Side-chain swaps in a minibinder against a cupin domain-containing protein

The target is a cupin domain-containing protein.

Target sequence: MHITRLADAKPFDPPGHRGVGPVRLQGGETAPTEGITVALSHYLPGGQAEMAPQPAETVYVVVAGELVVISEGTEETLRLYDSAHFTAGTLRQVTNRTQLPASILVIRPTGG

Starting minibinder: MSERDLEIFRQYLRSRRWYLRRLAAKIESAASPEEREKLRREFDRELSQYLEAARLFEREERRR

Predicted structure:
Amino acid sequence: MHITRLADAKPFDPPGHRGVGPVRLQGGETAPTEGITVALSHYLPGGQAEMAPQPAETVYVVVAGELVVISEGTEETLRLYDSAHFTAGTLRQVTNRTQLPASILVIRPTGG
Amino acid sequence: MSERDLEIFRQYLRSRRWYLRRLAAKIESAASPEEREKLRREFDRELSQYLEAARLFEREERRR
Repeated sequence: MHITRLADAKPFDPPGHRGVGPVRLQGGETAPTEGITVALSHYLPGGQAEMAPQPAETVYVVVAGELVVISEGTEETLRLYDSAHFTAGTLRQVTNRTQLPASILVIRPTGG
Repeated sequence: MSERDLEIFRQYLRSRRWYLRRLAAKIESAASPEEREKLRREFDRELSQYLEAARLFEREERRR
């Protein structure tokens, strides 16, 4: 069993993101995993991930606030505990259109 | 703004301070003037967003 305390979770580069602060919960250098990585990404009001392909199969789970996801010509609002699945290469944009912060877990395979 | 909201702001700010330090290091070691200028513009944008978020966080924290 390996525990990552939130205070010790390591930030990383969020390319193509604005107003987003990600940290690695599991699957980074300090918490290596066999097949699964977990990040926690915080979106301030107006925070955005630009339209870009998912680097790998990806699951989002909303754990605070709400986020709008745009993918394949469809726009969906995800709220607390709503989740979304993306195949590798699927284009998506994520934005916080609210006046409150939001957070998602980002779950990917190792190397993703 | 709830305690959870304030914690999200705090974690965002921690993440972006790390990124600002990373950009500063990249500017110092930039391979060309063009690369340095591109990184400096990015740093200025990120710093501006960081300071705006930090001011909002400090204001909301004091209201508690």

All structures and binding outcomes here are computed, and none has been measured.

Trial 1. W18Q + R40K gives a better predicted binder than the start and becomes the running best. Binder Trp18 lay across target Pro11, Phe12 and Asp13, whereas the smaller Gln keeps only Pro11. Binder Tyr19 now also packs on that proline and Gln11 gains a hydrogen bond to target His42, though Arg14 and Ser15 lose contacts. Position 40 makes no steady contact either way, so removing the bulky indole is the likelier cause, but neither swap is tested alone.

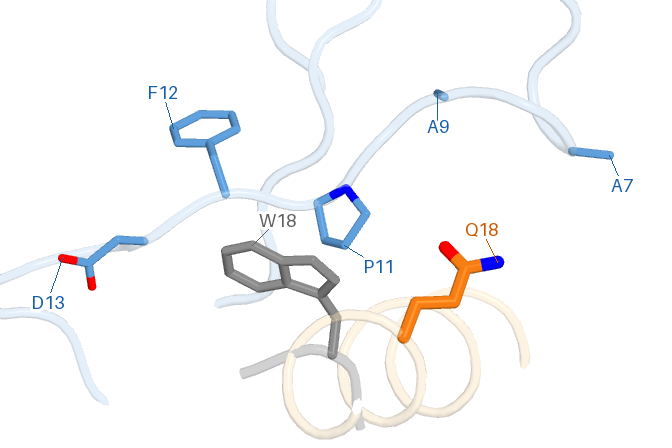
W18Q near target Pro11, Phe12 and Asp13, with the old side chain gray, the new one orange and target residues blue. Each close-up shows one of several predicted models, with close polar atoms joined by dashes; the text follows the consensus of the predictions, so the two can differ.

Trial 2. Q11L + A53I is predicted to diminish binding sharply. Leu11 still packs on target Leu6 and His42, but a hydrocarbon cannot make glutamine's hydrogen bond to the histidine. On the binder's second helix, Ile53 packs against target Leu44, which Ala only grazed, while binder Gln49 loses its bond to the target Gly19 backbone. The added nonpolar contact apparently does not repay the polar losses.

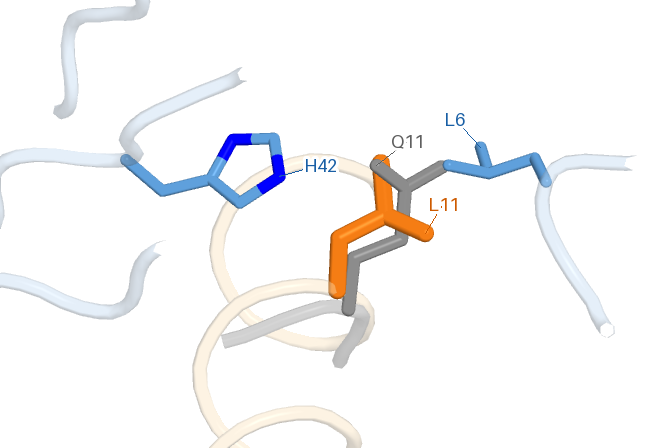
Q11L beside target Leu6 and His42.

Trial 3. I8Y + R16T is disfavored by the calculation. Ile8, on the binder's first helix, sat against target His42 and Pro101. The longer Tyr keeps His42, leaves Pro101 and reaches Ala64 and Ser103, hydrogen-bonding to the serine. Thr16 meets target Leu44, away from the residues Arg16 brushed. The whole binder sits differently, so these contacts replace part of the old fit instead of adding to it.

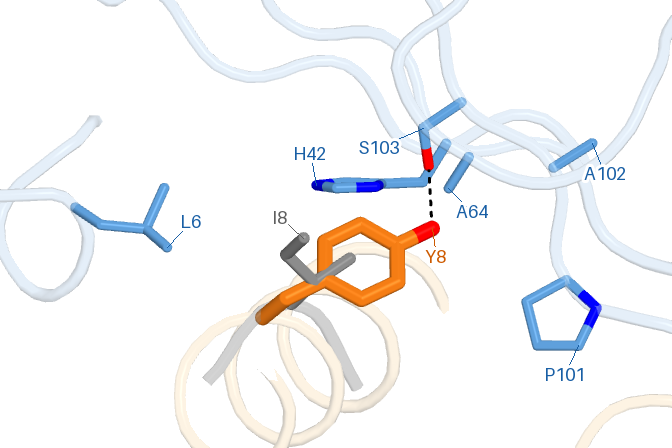
I8Y near target His42, Ala64, Pro101 and Ser103, with the old binder laid onto the new pose.

Trial 4. D5F + F9W makes a far poorer predicted binder, with no reliable placement on the target. Binder Asp5 rested on target Pro101, and Phe9 covered Leu44, Pro45 and Pro101. Enlarging side chains on neighboring helical turns may crowd this patch, but there are no trustworthy new contacts to check.

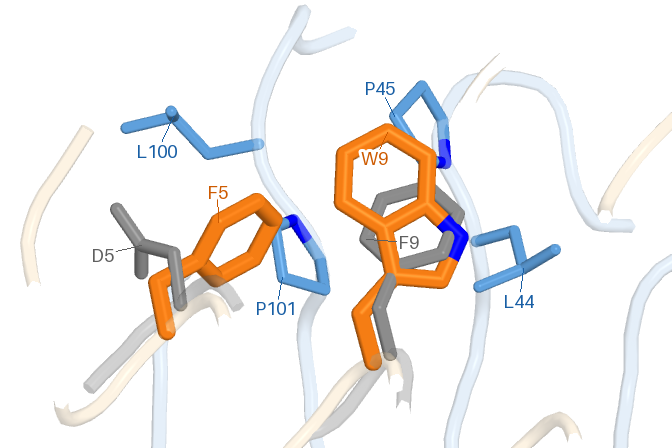
F9W and D5F near target Leu44, Pro45, Leu100 and Pro101, with the variant laid onto the earlier design's pose.

Trial 5. The calculation strongly disfavors M1L + Q11E. At the binder's N-terminus, Leu keeps target Leu100 but drops Met's contact with Pro101. Glu11 still hydrogen-bonds to target His42, yet no longer packs on it or on Leu6. The bond alone therefore does not secure the outcome, and a charge may sit badly beside that leucine.

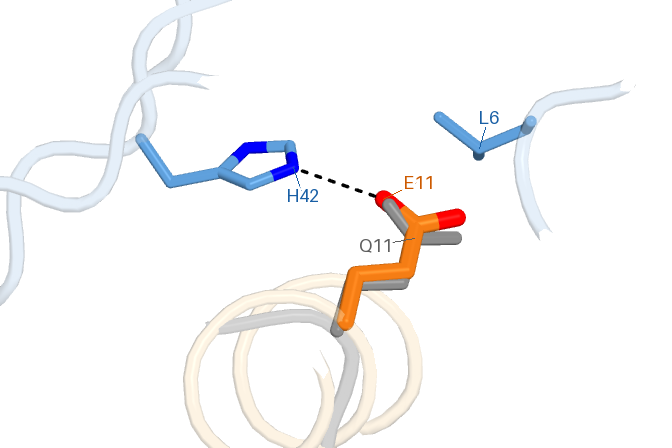
Q11E beside target Leu6 and His42.

Trial 6. D5L + S15P is predicted to diminish binding greatly, and the complex cannot be placed with confidence. Binder Asp5 touched target Pro101, while Ser15 lay only loosely against Pro11, Gly21 and Val23. Proline lacks the backbone NH that a helix needs, so it could distort the binder's main contact helix, although Leu5 may share the blame.

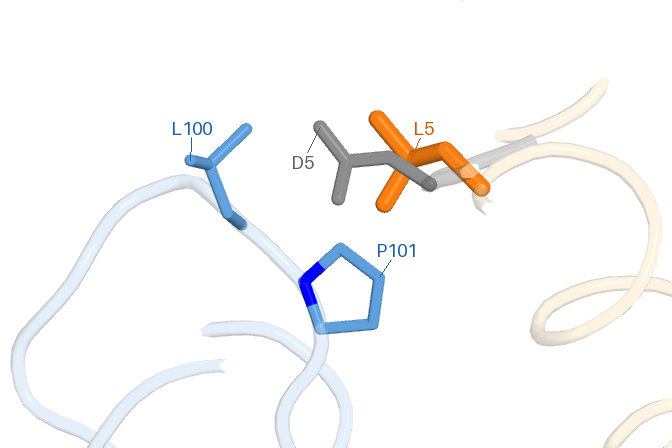
D5L next to target Leu100 and Pro101.

Trial 7. R16H + Q18E yields a poorer predicted binder. Binder Arg16 skimmed target Phe12, Pro14 and Val20 through Pro22, and the shorter His holds no steady contact. Glu18 packs on target Pro11 as Gln did, but brings negative charge toward the loop carrying Asp13, which may be unwelcome. Binder Tyr12 also slips off target His42.

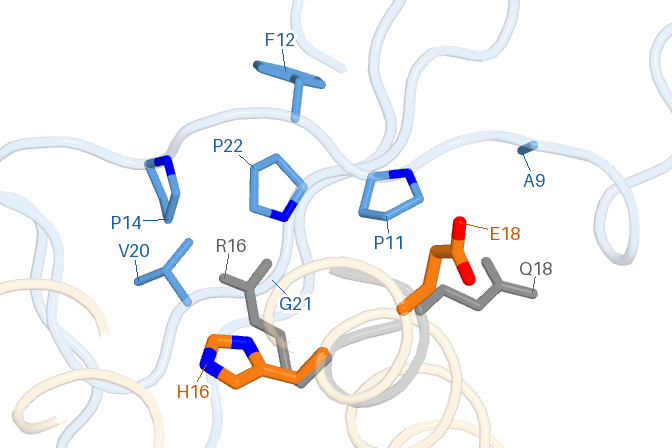
Q18E and R16H near target Pro11, Phe12, Pro14 and Val20 through Pro22.

Trial 8. I8V + R22K is heavily disfavored by the calculation, leaving no dependable binding arrangement. Both swaps look conservative. However, Val is a carbon short of the Ile that packed on target His42 and Pro101, and Lys lacks the guanidinium of the Arg that hydrogen-bonded to the target Pro11 backbone. Which change matters more is unresolved.

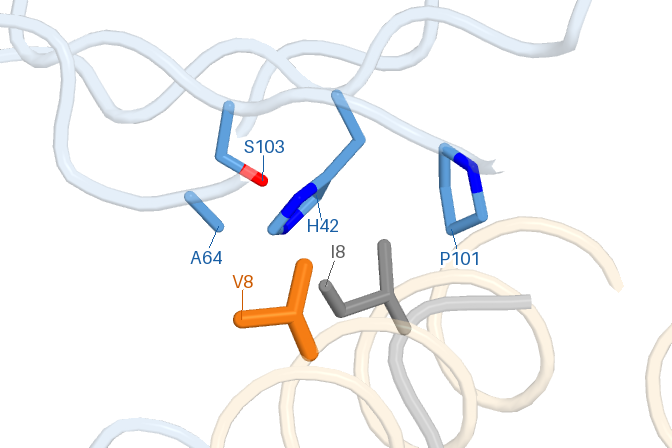
I8V near target His42, Ala64, Pro101 and Ser103.

Trial 9. With R16L + Q18Y, the design is a much poorer predicted binder and its position on the target is uncertain. Leu removes the long, charged side chain that brushed the target around Phe12 and Val20. Tyr puts a large ring back where binder Gln18 met target Pro11. Bulk there may be a liability, as trial 1 hints, but no reliable structure confirms it.

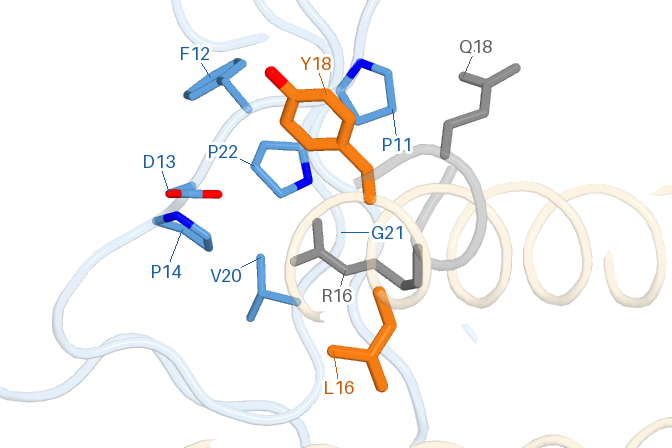
Q18Y and R16L near target Pro11 through Pro14 and Val20 through Pro22.

Trial 10. M1V + S15K is predicted to diminish binding severely, and no convincing complex emerges. Short, branched Val may not span target Leu100 and Pro101 as binder Met1 did. Lys puts a long, charged chain where little Ser15 faced target Pro11, Gly21 and Val23, a largely nonpolar spot. Either could be responsible.

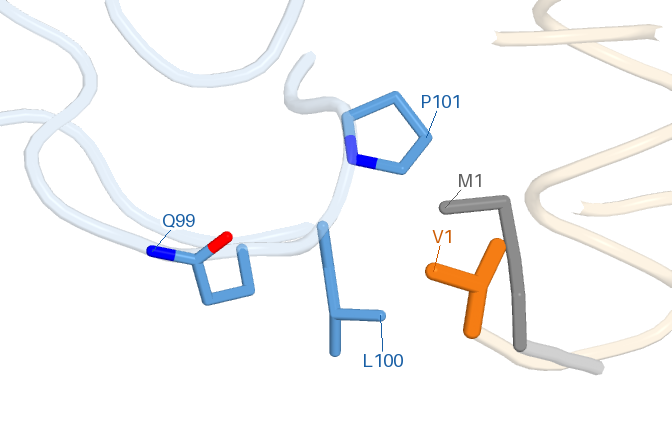
M1V near target Gln99, Leu100 and Pro101, with the variant laid onto the earlier design's pose.

Trial 11. M1I + I8K produces a far poorer predicted binder that finds no well-defined position. Both of the original binder residues packed on target Pro101, with Met1 also on Leu100 and Ile8 on His42. A lysine charge in that packed site is a plausible cost, and branched Ile may substitute poorly for flexible Met.

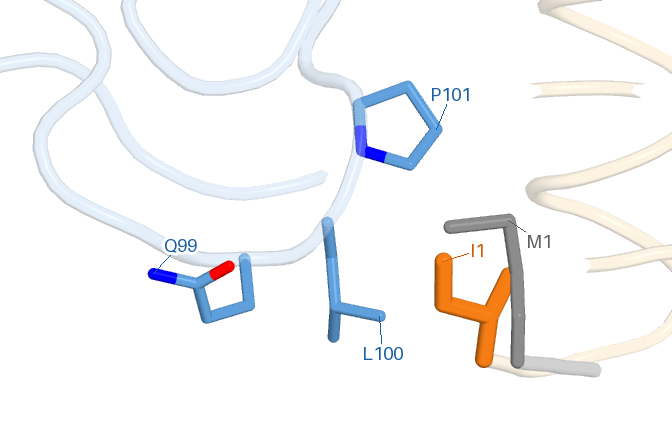
M1I near target Gln99, Leu100 and Pro101, with the variant laid onto the earlier design's pose.

Trial 12. Q18A + Q49E leaves predicted binding about the same, so the running best stands. Even Ala18 packs on target Pro11, suggesting that this contact needs little side chain. Binder position 49 trades a hydrogen bond with the target Gly19 backbone for a salt bridge with Arg18, while binder Phe9 loses target Pro45 and Pro101. The gains and losses may simply cancel.

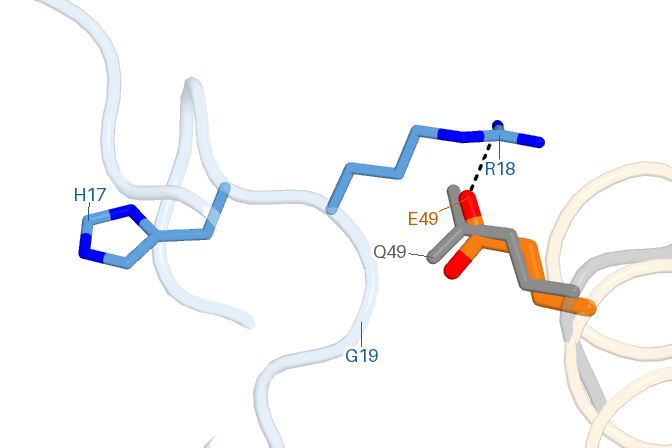
Q49E beside target His17, Arg18 and Gly19.

Trial 13. F9V + Q49L is disfavored by the calculation. Val9 only grazes target Leu44 and Pro101, where the Phe ring packed on both and on Pro45. Leu49 cannot make glutamine's hydrogen bond to the target Gly19 backbone. Binder Arg14 picks up backbone bonds to target Leu6 and Ala9, but these apparently fail to compensate, and binder Met1, Tyr12 and Tyr19 shed contacts too.

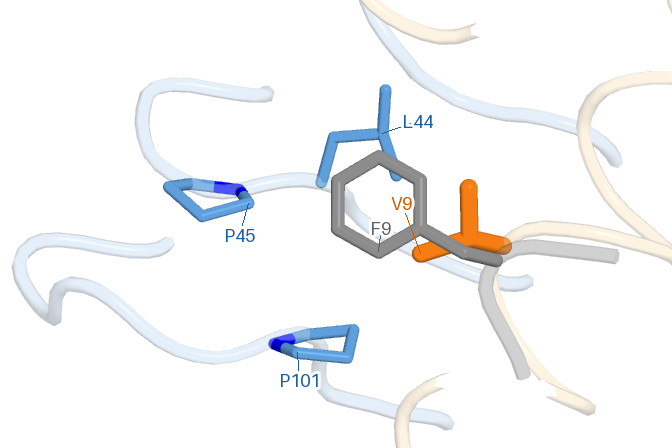
F9V facing target Leu44, Pro45 and Pro101.

Trial 14. Y19F + R22M is predicted to boost binding, and both swaps join the running best. Phe19 keeps tyrosine's packing on target Pro11, Phe12 and Asp13, without the hydrogen bond to Asp13. Met22 packs on Pro11, where Arg bonded to the backbone. Polar groups pay to shed water on binding, so plain nonpolar cover may suit this loop better, though the credit belongs to the pair.

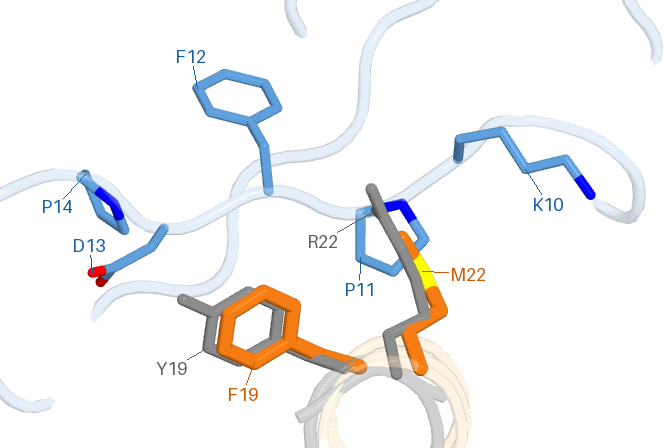
Y19F and R22M along target Lys10 through Pro14.

Trial 15. D5E + S15M gives a poorer predicted binder than the new running best. Glu5 adds target Leu100 to the Pro101 contact, and Met15 packs on target Leu6, Val23 and His42, where Ser made only glancing contacts. The contacts look richer and do not explain the result.

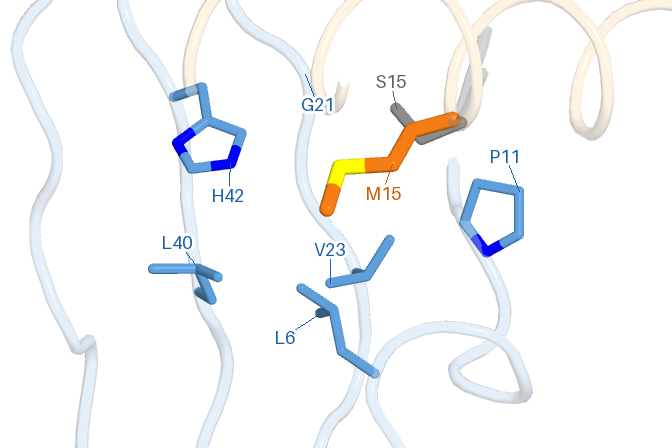
S15M among target Leu6, Pro11, Gly21, Val23, Leu40 and His42.

Trial 16. D5E + I8V is predicted to diminish binding. Glu5 again reaches target Leu100 and Pro101. Val8 retains target His42 and Pro101, though it presumably fills the space less well than Ile, and binder Gln49 loses its bond to the target Gly19 backbone. Glu5 is common to this trial and the previous one, which makes it a suspect without isolating it.

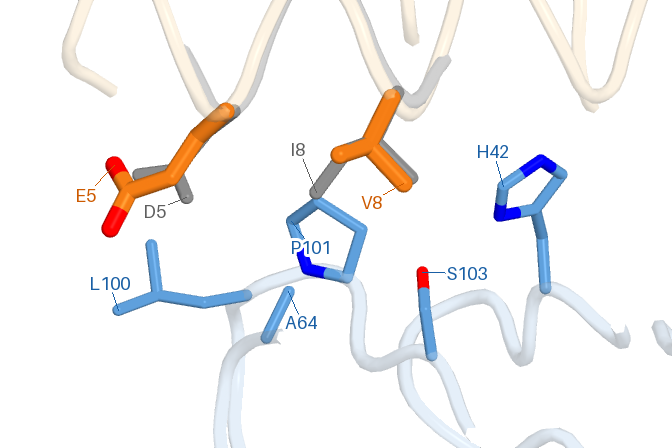
I8V and D5E near target His42, Leu100 and Pro101.

Trial 17. The calculation disfavors Q11T + Q18L by a wide margin. Thr11 packs on target His42 but loses both the hydrogen bond and the Leu6 contact, probably for lack of reach. Leu18 meets target Pro11 just as Gln did. The visible losses are thus at binder position 11, where Leu and Glu also fell short of glutamine's combination of packing and bonding.

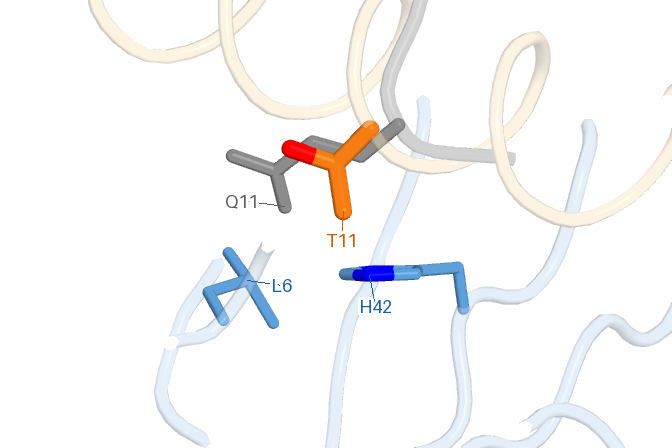
Q11T beside target Leu6 and His42.

Trial 18. D5K + Y12M is a far poorer predicted binder. Binder Tyr12 lay over target Gly19, Val20 and Gly21 and against His42 and Leu44. Glycines expose backbone that a flat ring can cover well. Met instead meets target His42, Pro101 and Ala102, and Lys5 holds no steady contact. The binder shifts, with Ile8 losing target His42 and Pro101, which suggests that the ring helps set its position.

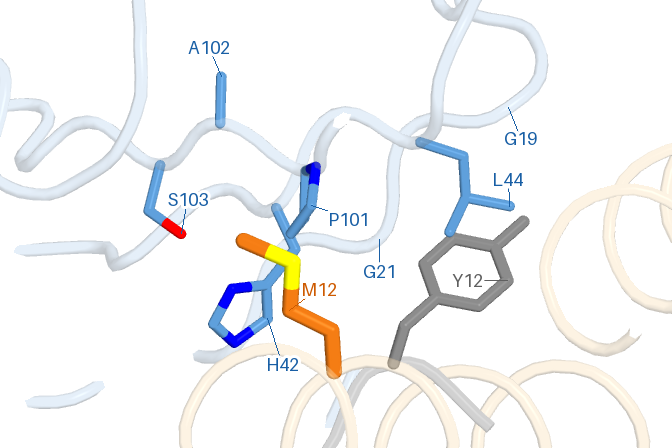
Y12M near target Gly19, Gly21, His42, Leu44, Pro101 and Ala102.

Trial 19. E42H + E46V is favored by the calculation and is carried forward. Both glutamates, on the binder's second helix, put negative charge near target Asp13. Binder His42 now packs on that aspartate and hydrogen-bonds to it, while neutral Val46 only brushes it. Binder Arg16 also gains a salt bridge to Asp13, although Tyr12 loses target His42. Relief of charge repulsion is a likely explanation, with neither swap isolated.

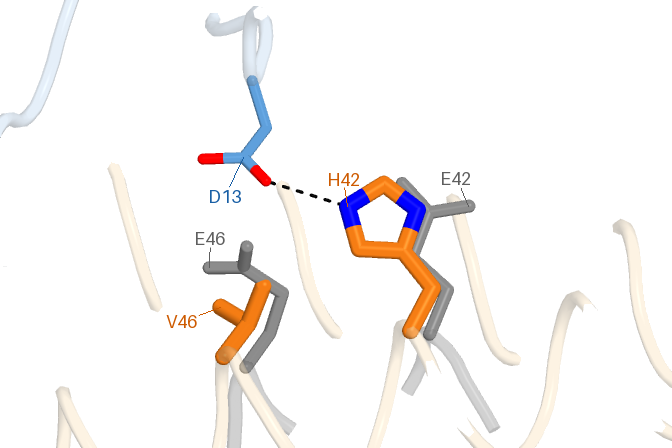
E42H and E46V beside target Asp13.

The best design overall carries W18Q + R40K + Y19F + R22M + E42H + E46V. It is a far better predicted binder than the start, with a confidently modelled interface.

Final sequence: MSERDLEIFRQYLRSRRQFLRMLAAKIESAASPEEREKLKRHFDRVLSQYLEAARLFEREERRR

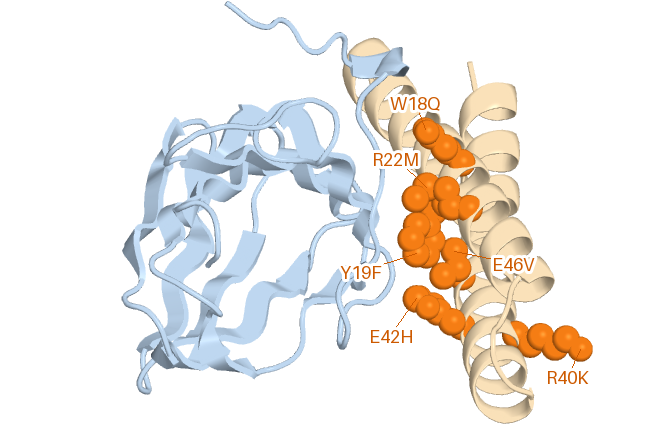
The whole final complex, with the target pale blue, the binder pale orange and side chains that differ from the start as orange spheres.

So what does this target want? Since the swaps came in pairs, preferences at single positions are inferences. The predictions favor closely fitted packing along the binder's first helix and N-terminus: Met1 on target Leu100 and Pro101, Asp5 on Pro101, Ile8 between His42 and Pro101, and Phe9 over Leu44, Pro45 and Pro101. They also favor a flat aromatic, Tyr12, on target Gly19 through Gly21, and a neutral amide, Gln11, that packs on target Leu6 while bonding to His42.

Along target Pro11 through Asp13, the calculation favors nonpolar Phe19 and Met22 on the binder, with a modest Gln or perhaps Ala at 18. Target Asp13 is best met by a positive charge and a hydrogen-bonding partner, here binder Arg16 and His42. Toward target Arg18 and Gly19, binder position 49 appears to suit polar Gln or Glu. In the final model, binder Glu52 also pairs with target Arg18, and Leu56 packs on target Pro45.

The predictions argue against acidic side chains facing target Asp13, proline within the contact helix, large rings at binder position 18, and longer side chains in place of Ser15. Resizing binder positions 8, 9, 11 or 12 never improved predicted binding, even when it produced new contacts.